Interviewer: The site has a proline in a loop that several binder side chains rest on at once. What surrounds it, and what are we starting with?

Target sequence: MSMEIRCLFPDLGPMVGYAATATIRAKSPGHGDQTALYQHVRDVAGPRVVVVQDLDEPPGLGSLWGEVNATIFGALGCAGCVTNGCVRDLKEARAMGFHFFAAGPGVSHAYVRVESAGEPVTVGGLRVSPGDLIHADQHGVLLIPIEVAAELASAAERVVAAEQRLLRWVRSPEFDADELIERRRIKH

Starting nanobody: QVQLQESGGGTVQPGGSLKLSCSAAPEITRKIYFMGWFRQAPGQEREFVAGIWRDIGIAYYADSVKGRFTISRDNAMNAVYLQMNSVKAEDTAVYYCAAKVNPAGFTTEEFYKYWGQGTQVTVSS

Predicted structure:
């Protein structure tokens, strides 16, 4: 993710979630479909991150994200947003723990509307498809391949299971100190 | 009343190991996004130690414990474990299990809904 997109609340720690995607415009009047975005968010597995491409040139003329939308999307199980546009109501969003990753603060809605939901987007040079796993912190935004996340979780679980098997044996009547010593020699 | 139950605290020598466990009551299990551990030494603020996303399984650690502590989960038992290795005197604290029912930020205590009673860990020679 490009350095133009900054973590506005670094004290909240990392943001993790499955991407819900949308595009917005705000420069001129038009009709949008925010209901389509709500439906798309509900269809993405939680926890969720809403990734919004601002299609205005330059981006950031109007902001989708303020206190009302942070509250609504927070209630929909979203951890926060990532956008190449701007955000509003920083104090209010921080107070509820809703992450903002954005180009910066803005002050206006302008004619902001949702142009599309559930299609791949490009934000800060990163192409994001619905359901992609997002990791974001003060150092940047990146995609985690789903298979890598599962392997990391599985490896930790295998270590715990192996330790539990050893502890059950040590605590059992079948425990043999000479056998324990021999197992340790083989492993160095 | 008690919706998170810790166990495993105690006294351990410096350089030793200890394992903490935390079980969530069945009625809250499906609501939990993230489970973790905070600790509080006397006269200090409670600080994040480690946590893990329930469904994603990705773990996070405070810098002070990275490489020494390992958090893991057992979703079938609705539990998380904190393996504490190479413990130091500075690890002496009350350790609290905590759980989030929202996906909000996890390093500050203000967004955790459920808390255990705490378990004492004492590192002494």
């Amino acid at each position: 993710m490009s350095m133009e997109i900054r973590c506005l609340f670094p004290d909240l720690g990392p943001m993790v979630g499955y991407a819900a995607t949308a595009t917005i415009r705000a420069k001129s009047p038009g009709h949008g479909d925010q209901t389509a975005l709500y439906q798309h968010v509900r269809d993405v597995a939680g926890p969720r991150v809403v990734v919004v491409q601002d299609l205005d040139e330059p981006p950031g003329l109007g902001s989708l994200w303020g206190e009302v939308n942070a509250t609504i999307f927070g209630a929909l199980g979203c951890a926060g947003c990532v956008t190449n546009g701007c955000v509003r109501d920083l104090k209010e969003a921080r107070a509820m723990g809703f992450h903002f990753f954005a180009a910066g603060p803005g002050v206006s809605h302008a004619y902001v509307r949702v142009e599309s939901a559930g299609e791949p987007v490009t934000v800060g040079g990163l192409r994001v498809s619905p359901g992609d796993l997002i990791h974001a912190d003060q150092h940047g935004v990146l995609l985690i391949p789903i298979e890598v996340a599962a392997e990391l979780a599985s490896a930790a679980e295998r270590v715990v299971a192996a330790e539990q098997r050893l502890l059950r044996w040590v605590r059992s009547p079948e425990f043999d100190a000479d056998e324990l010593i021999e197992r340790r020699r083989i492993k160095h | 009343q008690v919706q998170l139950q810790e166990s495993g605290g105690g006294t351990v020598q410096p350089g030793g190991s200890l394992k903490l466990s935390c079980s969530a009551a069945p009625e809250i299990t499906r609501k939990i996004y993230f489970m973790g551990w905070f600790r509080q030494a006397p006269g200090q603020e409670r600080e994040f130690v480690a946590g893990i996303w329930r469904d994603i399984g990705i773990a996070y650690y405070a810098d002070s414990v990275k490489g020494r502590f390992t958090i893991s989960r057992d979703n079938a038992m609705n539990a998380v474990y904190l393996q504490m290795n190479s413990v130091k005197a500075e690890d002496t604290a009350v350790y609290y299990c905590a759980a989030k029912v929202n996906p909000a930020g996890f390093t500050t205590e203000e967004f955790y809904k459920y808390w255990g009673q705490g378990t004492q860990v004492t590192v002494s020679s």

Designer: The target is a putative 4-hydroxy-4-methyl-2-oxoglutarate aldolase from Chloroflexota. Every structure and outcome we discuss is computed by a prediction model, not measured. Residues are numbered sequentially along each chain, not by an antibody scheme.

That proline is the target's P47. In the starting model, binder residues Y33 in CDR1 and W53 and I56 in CDR2 pack on it. Nearby, I56 also meets the target's V16, Y18 and L133. CDR3 covers two more patches: D11 to P14, and R94 to G97. Two salt bridges sit further out, binder E110 to target R94 and binder R73 to target E157.

Interviewer: Trial 1 is Y60G/P103G, one substitution in CDR2 and one in CDR3. How does it do?

Designer: It ranks far lower than the starting design, which stays the best design so far. Y60 packs on the target's P14, V16 and H135 and hydrogen-bonds to H135, while P103 packs on G77, C78 and A79. The variant has no reliable predicted pose, so its new contacts can't be read. Glycine has no side chain to replace either set, which probably matters.

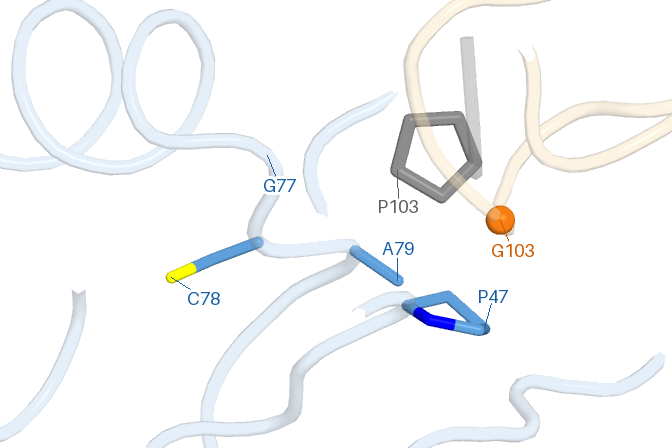
P103G, with the old side chain in gray, the new one in orange and target residues P47, G77, C78 and A79 in blue. Each close-up shows one of several predicted models, with close polar atoms joined by dashes; only those that persist from model to model count as bonds in the text.

Interviewer: Trial 2 stays in CDR3: N102T/F106P/T107R.

Designer: This is a much poorer predicted binder, and the starting design stands. N102 has no steady target contact. F106 packs on the target's P14 and pairs with L12, backbone to backbone, and the T107 side chain hydrogen-bonds to the backbone of D11. The model can't place the variant dependably, so the three changes can't be separated.

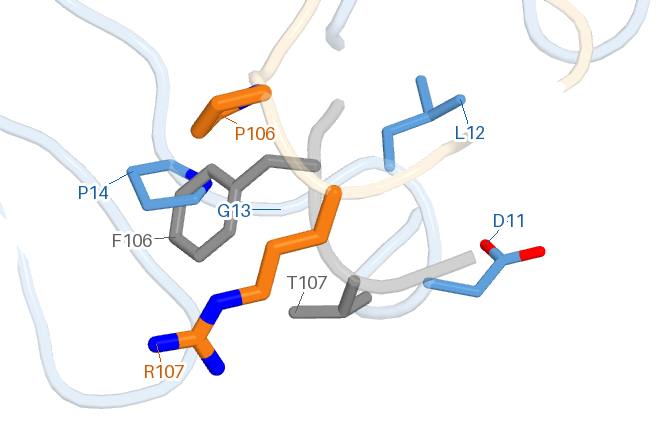
F106P and T107R beside target residues D11, L12, G13 and P14.

Interviewer: Trial 3 is Y33R/F111L, in CDR1 and CDR3.

Designer: It is predicted to bind much worse, so nothing carries forward. Y33 lies on the target's P47, and F111 packs on L12, A95, M96 and G97. No trustworthy pose emerges. Both substitutions remove an aromatic ring from a nonpolar contact, a possible cause, though the pair hides which one counts.

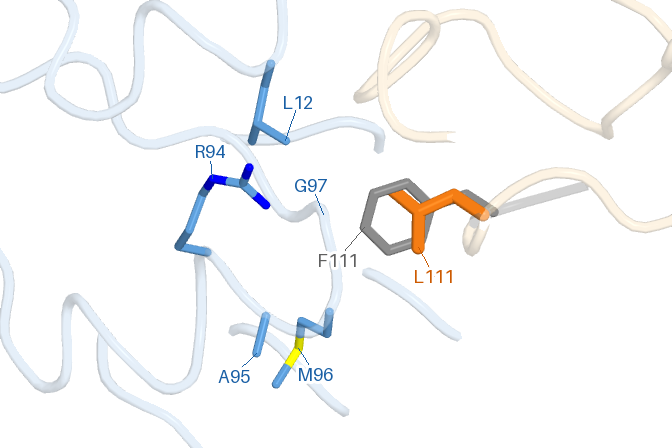
F111L beside target residues L12, R94, A95, M96 and G97.

Interviewer: Trial 4 is P103A/F106P, so proline returns at 106 with a different partner.

Designer: This one ranks higher and becomes the best design so far; both substitutions are kept. A103 keeps only A79 of its former contacts. P106 packs on the target's G13 and P14, without F106's backbone bond to L12. Elsewhere, W53 moves from P47 to P14, and Y60 loses V16 and its H135 hydrogen bond. On contacts alone the gain isn't obvious; perhaps a compact, nonpolar proline simply suits the G13 and P14 patch.

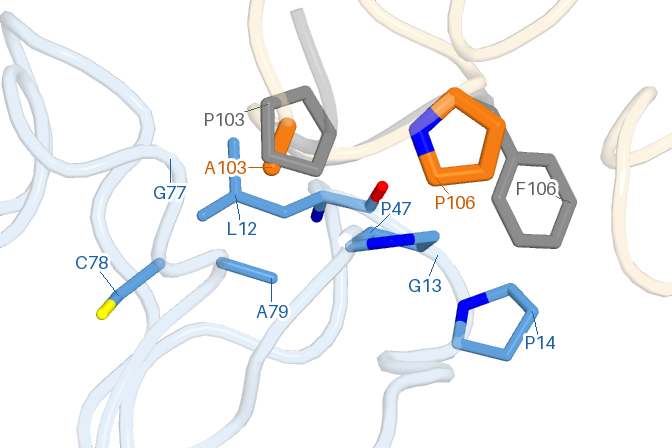
P103A and F106P beside target residues L12, G13, P14, P47, G77, C78 and A79.

Interviewer: Trial 5 builds on that with I56S/P106L, in CDR2 and CDR3.

Designer: It is expected to reduce affinity sharply, and the trial 4 design remains the best. I56 packs on the target's Y18, P47 and L133, and P106 on G13 and P14. The variant gets no dependable pose. Serine is smaller and more polar than isoleucine, a likely handicap in that nonpolar pocket, but P106L may contribute too.

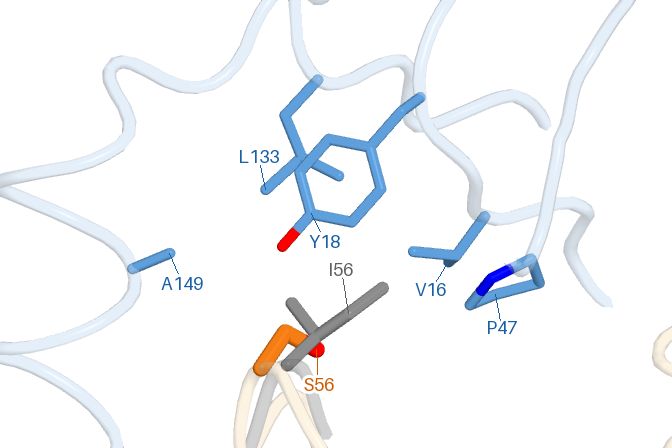
I56S laid onto the earlier design's pose, with target residues V16, Y18, P47, L133 and A149.

Interviewer: Trial 6 is A59T/T107I.

Designer: It ranks far lower, and neither substitution is kept. A59, in CDR2, has no steady target contact. The T107 side chain now hydrogen-bonds to the backbone of both D11 and L12, which isoleucine's side chain cannot do. Whether that loss decides the result is unclear, because A59T changes as well and the variant's pose is unreliable.

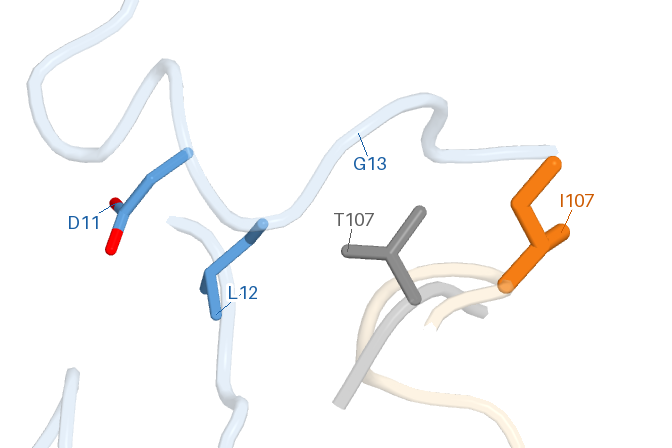
T107I beside target residues D11, L12 and G13.

Interviewer: Trial 7 is P106E/F111V, both in CDR3.

Designer: It is a far poorer predicted binder, so the best design so far is unchanged. P106 packs on the target's G13 and P14, and F111 on A95, M96 and G97. The model finds no convincing pose for the pair. A charged glutamate is probably a bad exchange for proline's nonpolar packing, though F111V can't be cleared.

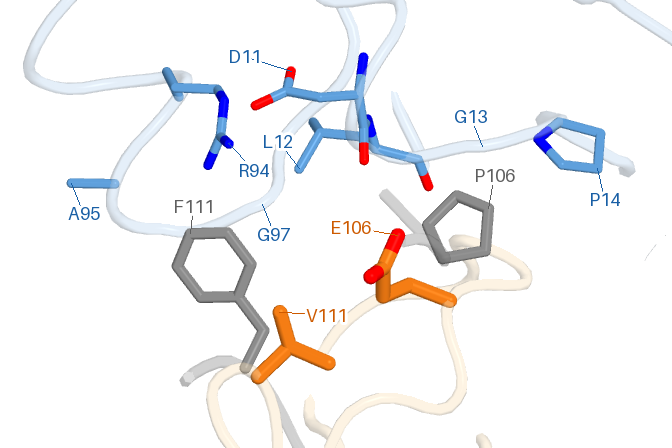
P106E and F111V beside target residues D11, L12, G13, P14, R94, A95 and G97.

Interviewer: Trial 8 puts two phenylalanines in CDR2: I56F/Y60F.

Designer: It is predicted to bind much worse, even though its contacts can be read. F56 keeps Y18, P47 and L133 and adds V16 and G17. F60 still packs on P14. D55 gains P47, while T70 loses V160. The contacts don't explain so large a drop; it's a reminder that more packing needn't mean a better prediction. The trial 4 design stays.

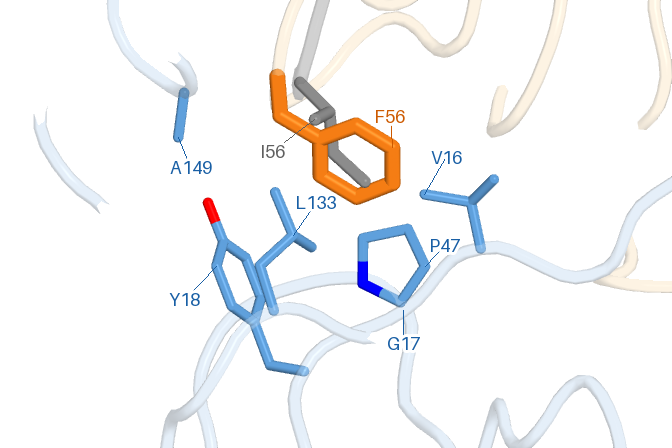
I56F beside target residues V16, G17, Y18, P47, L133 and A149.

Interviewer: Trial 9 is G57M/P106R/T107N.

Designer: It ranks far lower, and all three are dropped. G57 in CDR2 only grazes the target's A153. P106 packs on G13 and P14, and T107 hydrogen-bonds to the backbone of D11 and L12. The new pose can't be trusted. Arginine's charge is a plausible problem where proline packs, but three changes at once leave the blame shared.

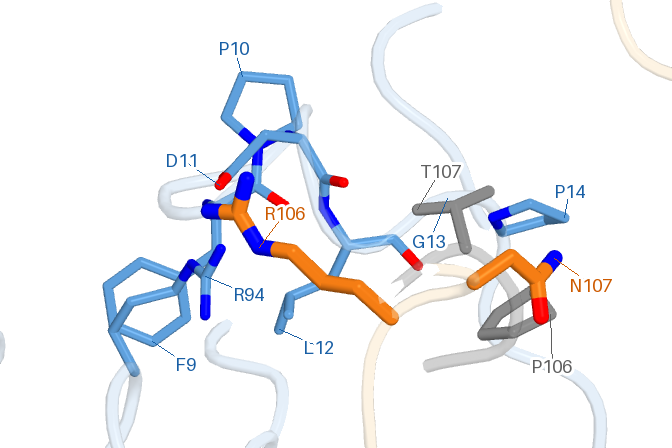
P106R and T107N laid onto the earlier design's pose, with target residues F9, P10, D11, L12, G13, P14 and R94.

Interviewer: Trial 10 is W53Y/I56H, both in CDR2.

Designer: It is expected to weaken affinity greatly, so the best design so far keeps W53 and I56. W53 packs on the target's P14 and V16, and I56 on Y18, P47 and L133. No firm pose is predicted for the variant. Histidine is more polar than isoleucine, which likely suits this pocket poorly; W53Y's share is unknown.

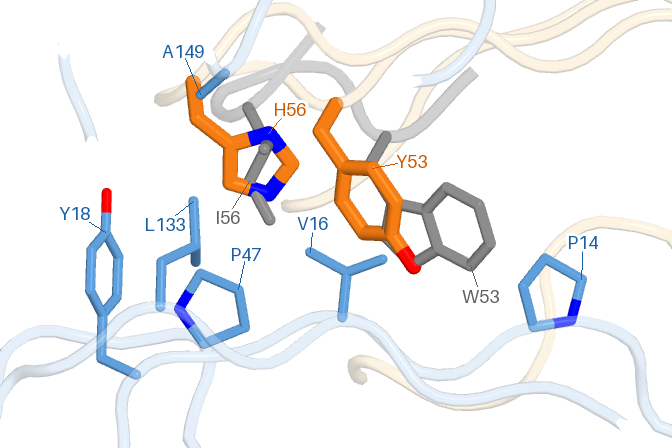
I56H and W53Y beside target residues P14, V16, Y18, P47, L133 and A149.

Interviewer: Trial 11 is I56E/Y60W/T107Q.

Designer: It's a much poorer predicted binder, and nothing is carried forward. The starting contacts are I56 on Y18, P47 and L133, Y60 on P14, and T107's side-chain hydrogen bonds to the backbone of D11 and L12. The variant's pose is too uncertain to compare. Placing glutamate's charge among nonpolar residues is the likeliest fault, but not an isolated one.

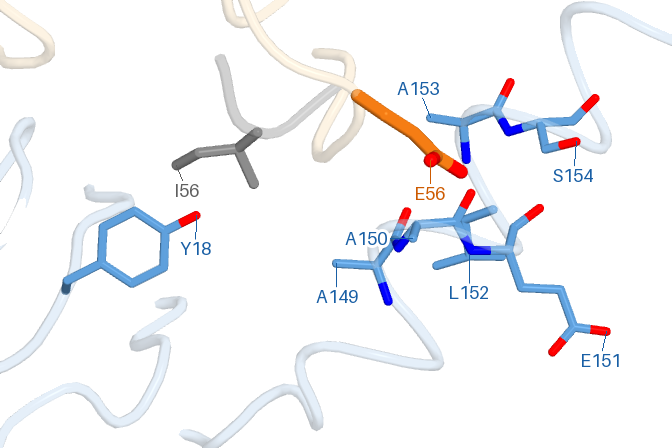
I56E laid onto the earlier design's pose, with target residues Y18, A149, A150, E151, L152, A153 and S154.

Interviewer: Trial 12 makes three small changes: G57S/A103G/P106S.

Designer: Small on paper, but it ranks far lower, and the trial 4 design holds. G57 just brushes A153, A103 packs on A79, and P106 packs on G13 and P14. The prediction offers no solid pose. A103G and P106S both give up nonpolar side-chain surface, a possible reason for the fall.

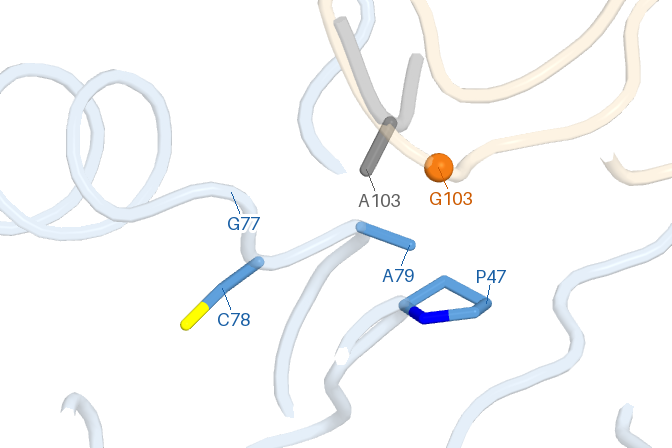
A103G beside target residues P47, G77, C78 and A79.

Interviewer: Trial 13 is D55N/A104T/T108L, one in CDR2 and two in CDR3.

Designer: It is predicted to bind better and becomes the best design so far, with all three kept. D55 had no steady contact; N55's side chain hydrogen-bonds to the backbone of the target's G46. T104 packs on G97 as A104 did. T108 merely skimmed D11, L12 and R94, whereas L108 packs on L12. Y33 also gains G46, T107 gains L12, and T70 loses V160. The nonpolar match between L108 and L12 may help, but the trial doesn't isolate it.

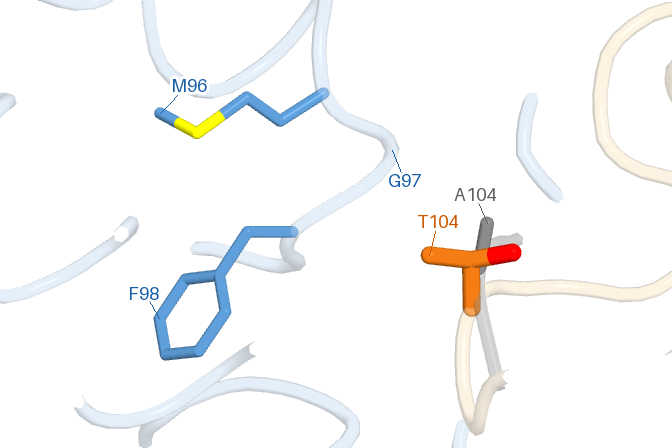
A104T beside target residues M96, G97 and F98.

Interviewer: Trial 14 is T107L/F111T. One residue becomes greasier, the other more polar.

Designer: It ranks higher again, so both join the best design so far. T107's side-chain hydrogen bonds to D11 and L12 go, but L107 packs on D11, L12 and G13 and pairs with L12 through its backbone. T111 hardly meets M96, where F111 had packed on A95, M96 and G97. Elsewhere Y33 gains G77, S72 gains E157 and A103 gains P47. Leucine's nonpolar packing plausibly outweighs the lost contacts at 111, though the two substitutions come together.

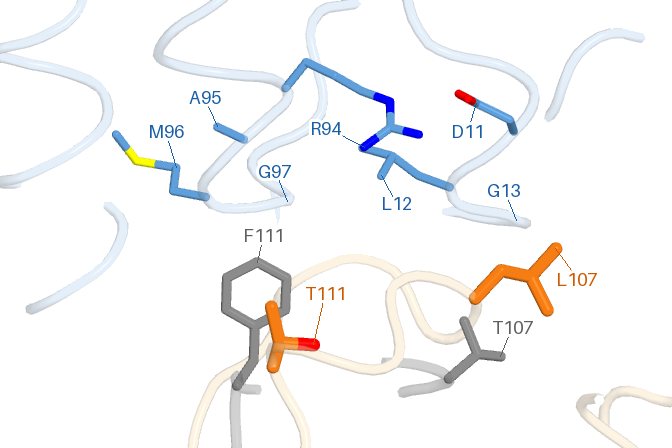
T107L and F111T beside target residues D11, L12, G13, R94, A95, M96 and G97.

Interviewer: Trial 15 tests those leucines with L107R/L108N.

Designer: It is expected to reduce affinity by a wide margin, and both leucines stay. R107 keeps the backbone bond to L12 and packs on L12 and G13, but loses D11. N108 still packs on L12 and its side chain hydrogen-bonds to the backbone of A95. The whole pose shifts, and S72 loses E157. Charged and polar side chains probably suit L12 less well than leucines do.

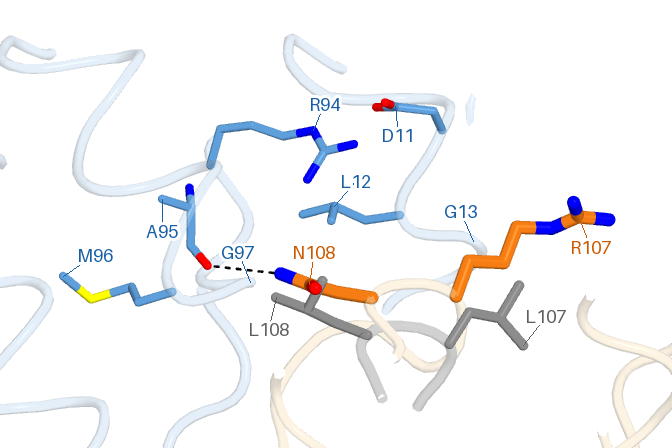
L107R and L108N beside target residues D11, L12, G13, R94, A95, M96 and G97.

Interviewer: Trial 16 is Y33T/G105R, in CDR1 and CDR3.

Designer: It ranks far lower, leaving the trial 14 design in place. Y33 packs on G46, P47 and G77, and G105 pairs backbone to backbone with G97. The variant has no believable pose. Threonine lacks the aromatic ring that covers those residues, a likely cost, but the much larger R105 could be equally to blame.

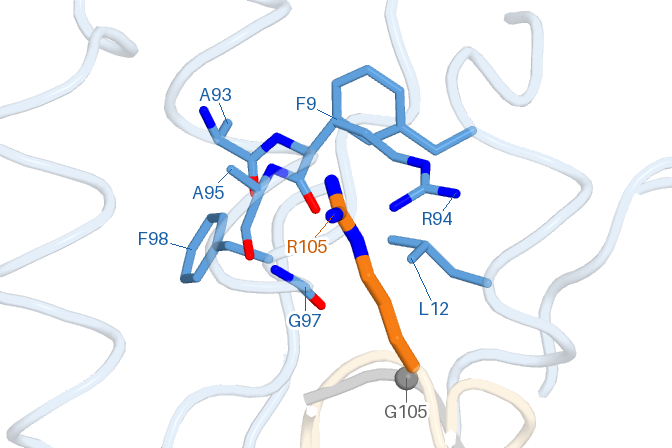
G105R laid onto the earlier design's pose, with target residues F9, L12, A93, R94, A95, G97 and F98.

Interviewer: Trial 17 is I56Y/Y60W/L108P.

Designer: It is a much poorer predicted binder, so none of it is kept. Y56 gains V16, G17 and a side-chain hydrogen bond to the backbone of P47, and W60 adds G13 to P14. Against that, P108 only skims L12, R94, A95 and G97, Y33 loses G46 and G77, and S72 loses E157. Losing L108's nonpolar packing may count for more than the gains, but nothing here isolates it.

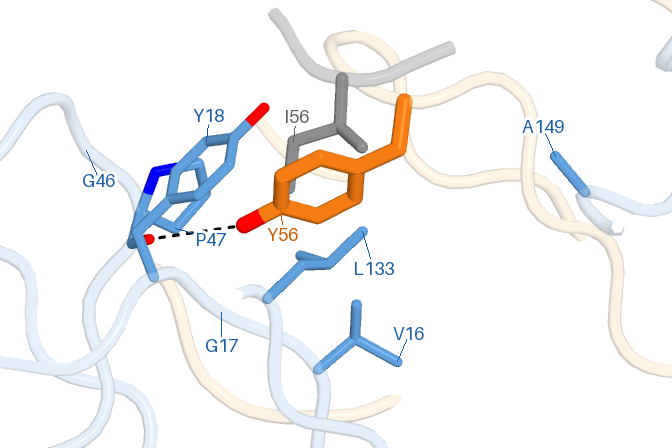
I56Y beside target residues V16, G17, Y18, G46, P47, L133 and A149.

Interviewer: So which design comes out on top?

Designer: The trial 14 design, which ranks far higher than the start. It carries D55N/P103A/A104T/F106P/T107L/T108L/F111T.

Final design: QVQLQESGGGTVQPGGSLKLSCSAAPEITRKIYFMGWFRQAPGQEREFVAGIWRNIGIAYYADSVKGRFTISRDNAMNAVYLQMNSVKAEDTAVYYCAAKVNATGPLLEETYKYWGQGTQVTVSS

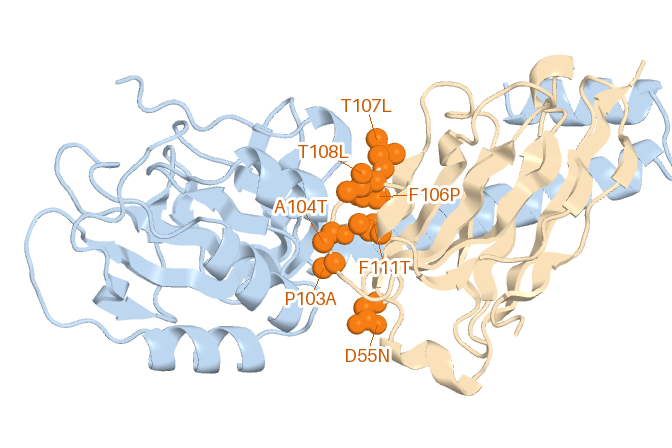
The whole final complex, with the target in pale blue, the binder in pale orange and the side chains that differ from the start as orange spheres.

Interviewer: What does this target want from a binder?

Designer: The predictions favor a mostly nonpolar surface with a few hydrogen bonds to the target's backbone. Around P47, they favor keeping Y33 and I56. Every replacement tried at 56, whether small, polar, charged or aromatic, falls far behind, though always with a partner. W53 and Y60, which reach P14, also look worth keeping, on similarly shared evidence. N55 adds a hydrogen bond to G46.

In CDR3, a small alanine at 103 fits near P47, C78 and A79, while glycine appears only in losing variants. P106 suits G13 and P14; leucine, serine, glutamate and arginine all accompany large drops there. Leucines at 107 and 108 cover L12, and G105 keeps its backbone bond to G97. Position 111 seems not to need an aromatic ring once those leucines are in place.

What to avoid is charge or extra polarity against L12, P14 or the pocket around I56. Neither starting salt bridge appears in the final interface, so the predicted gain doesn't seem to rest on them. And a longer contact list is no guarantee, as the phenylalanines at 56 and 60 show.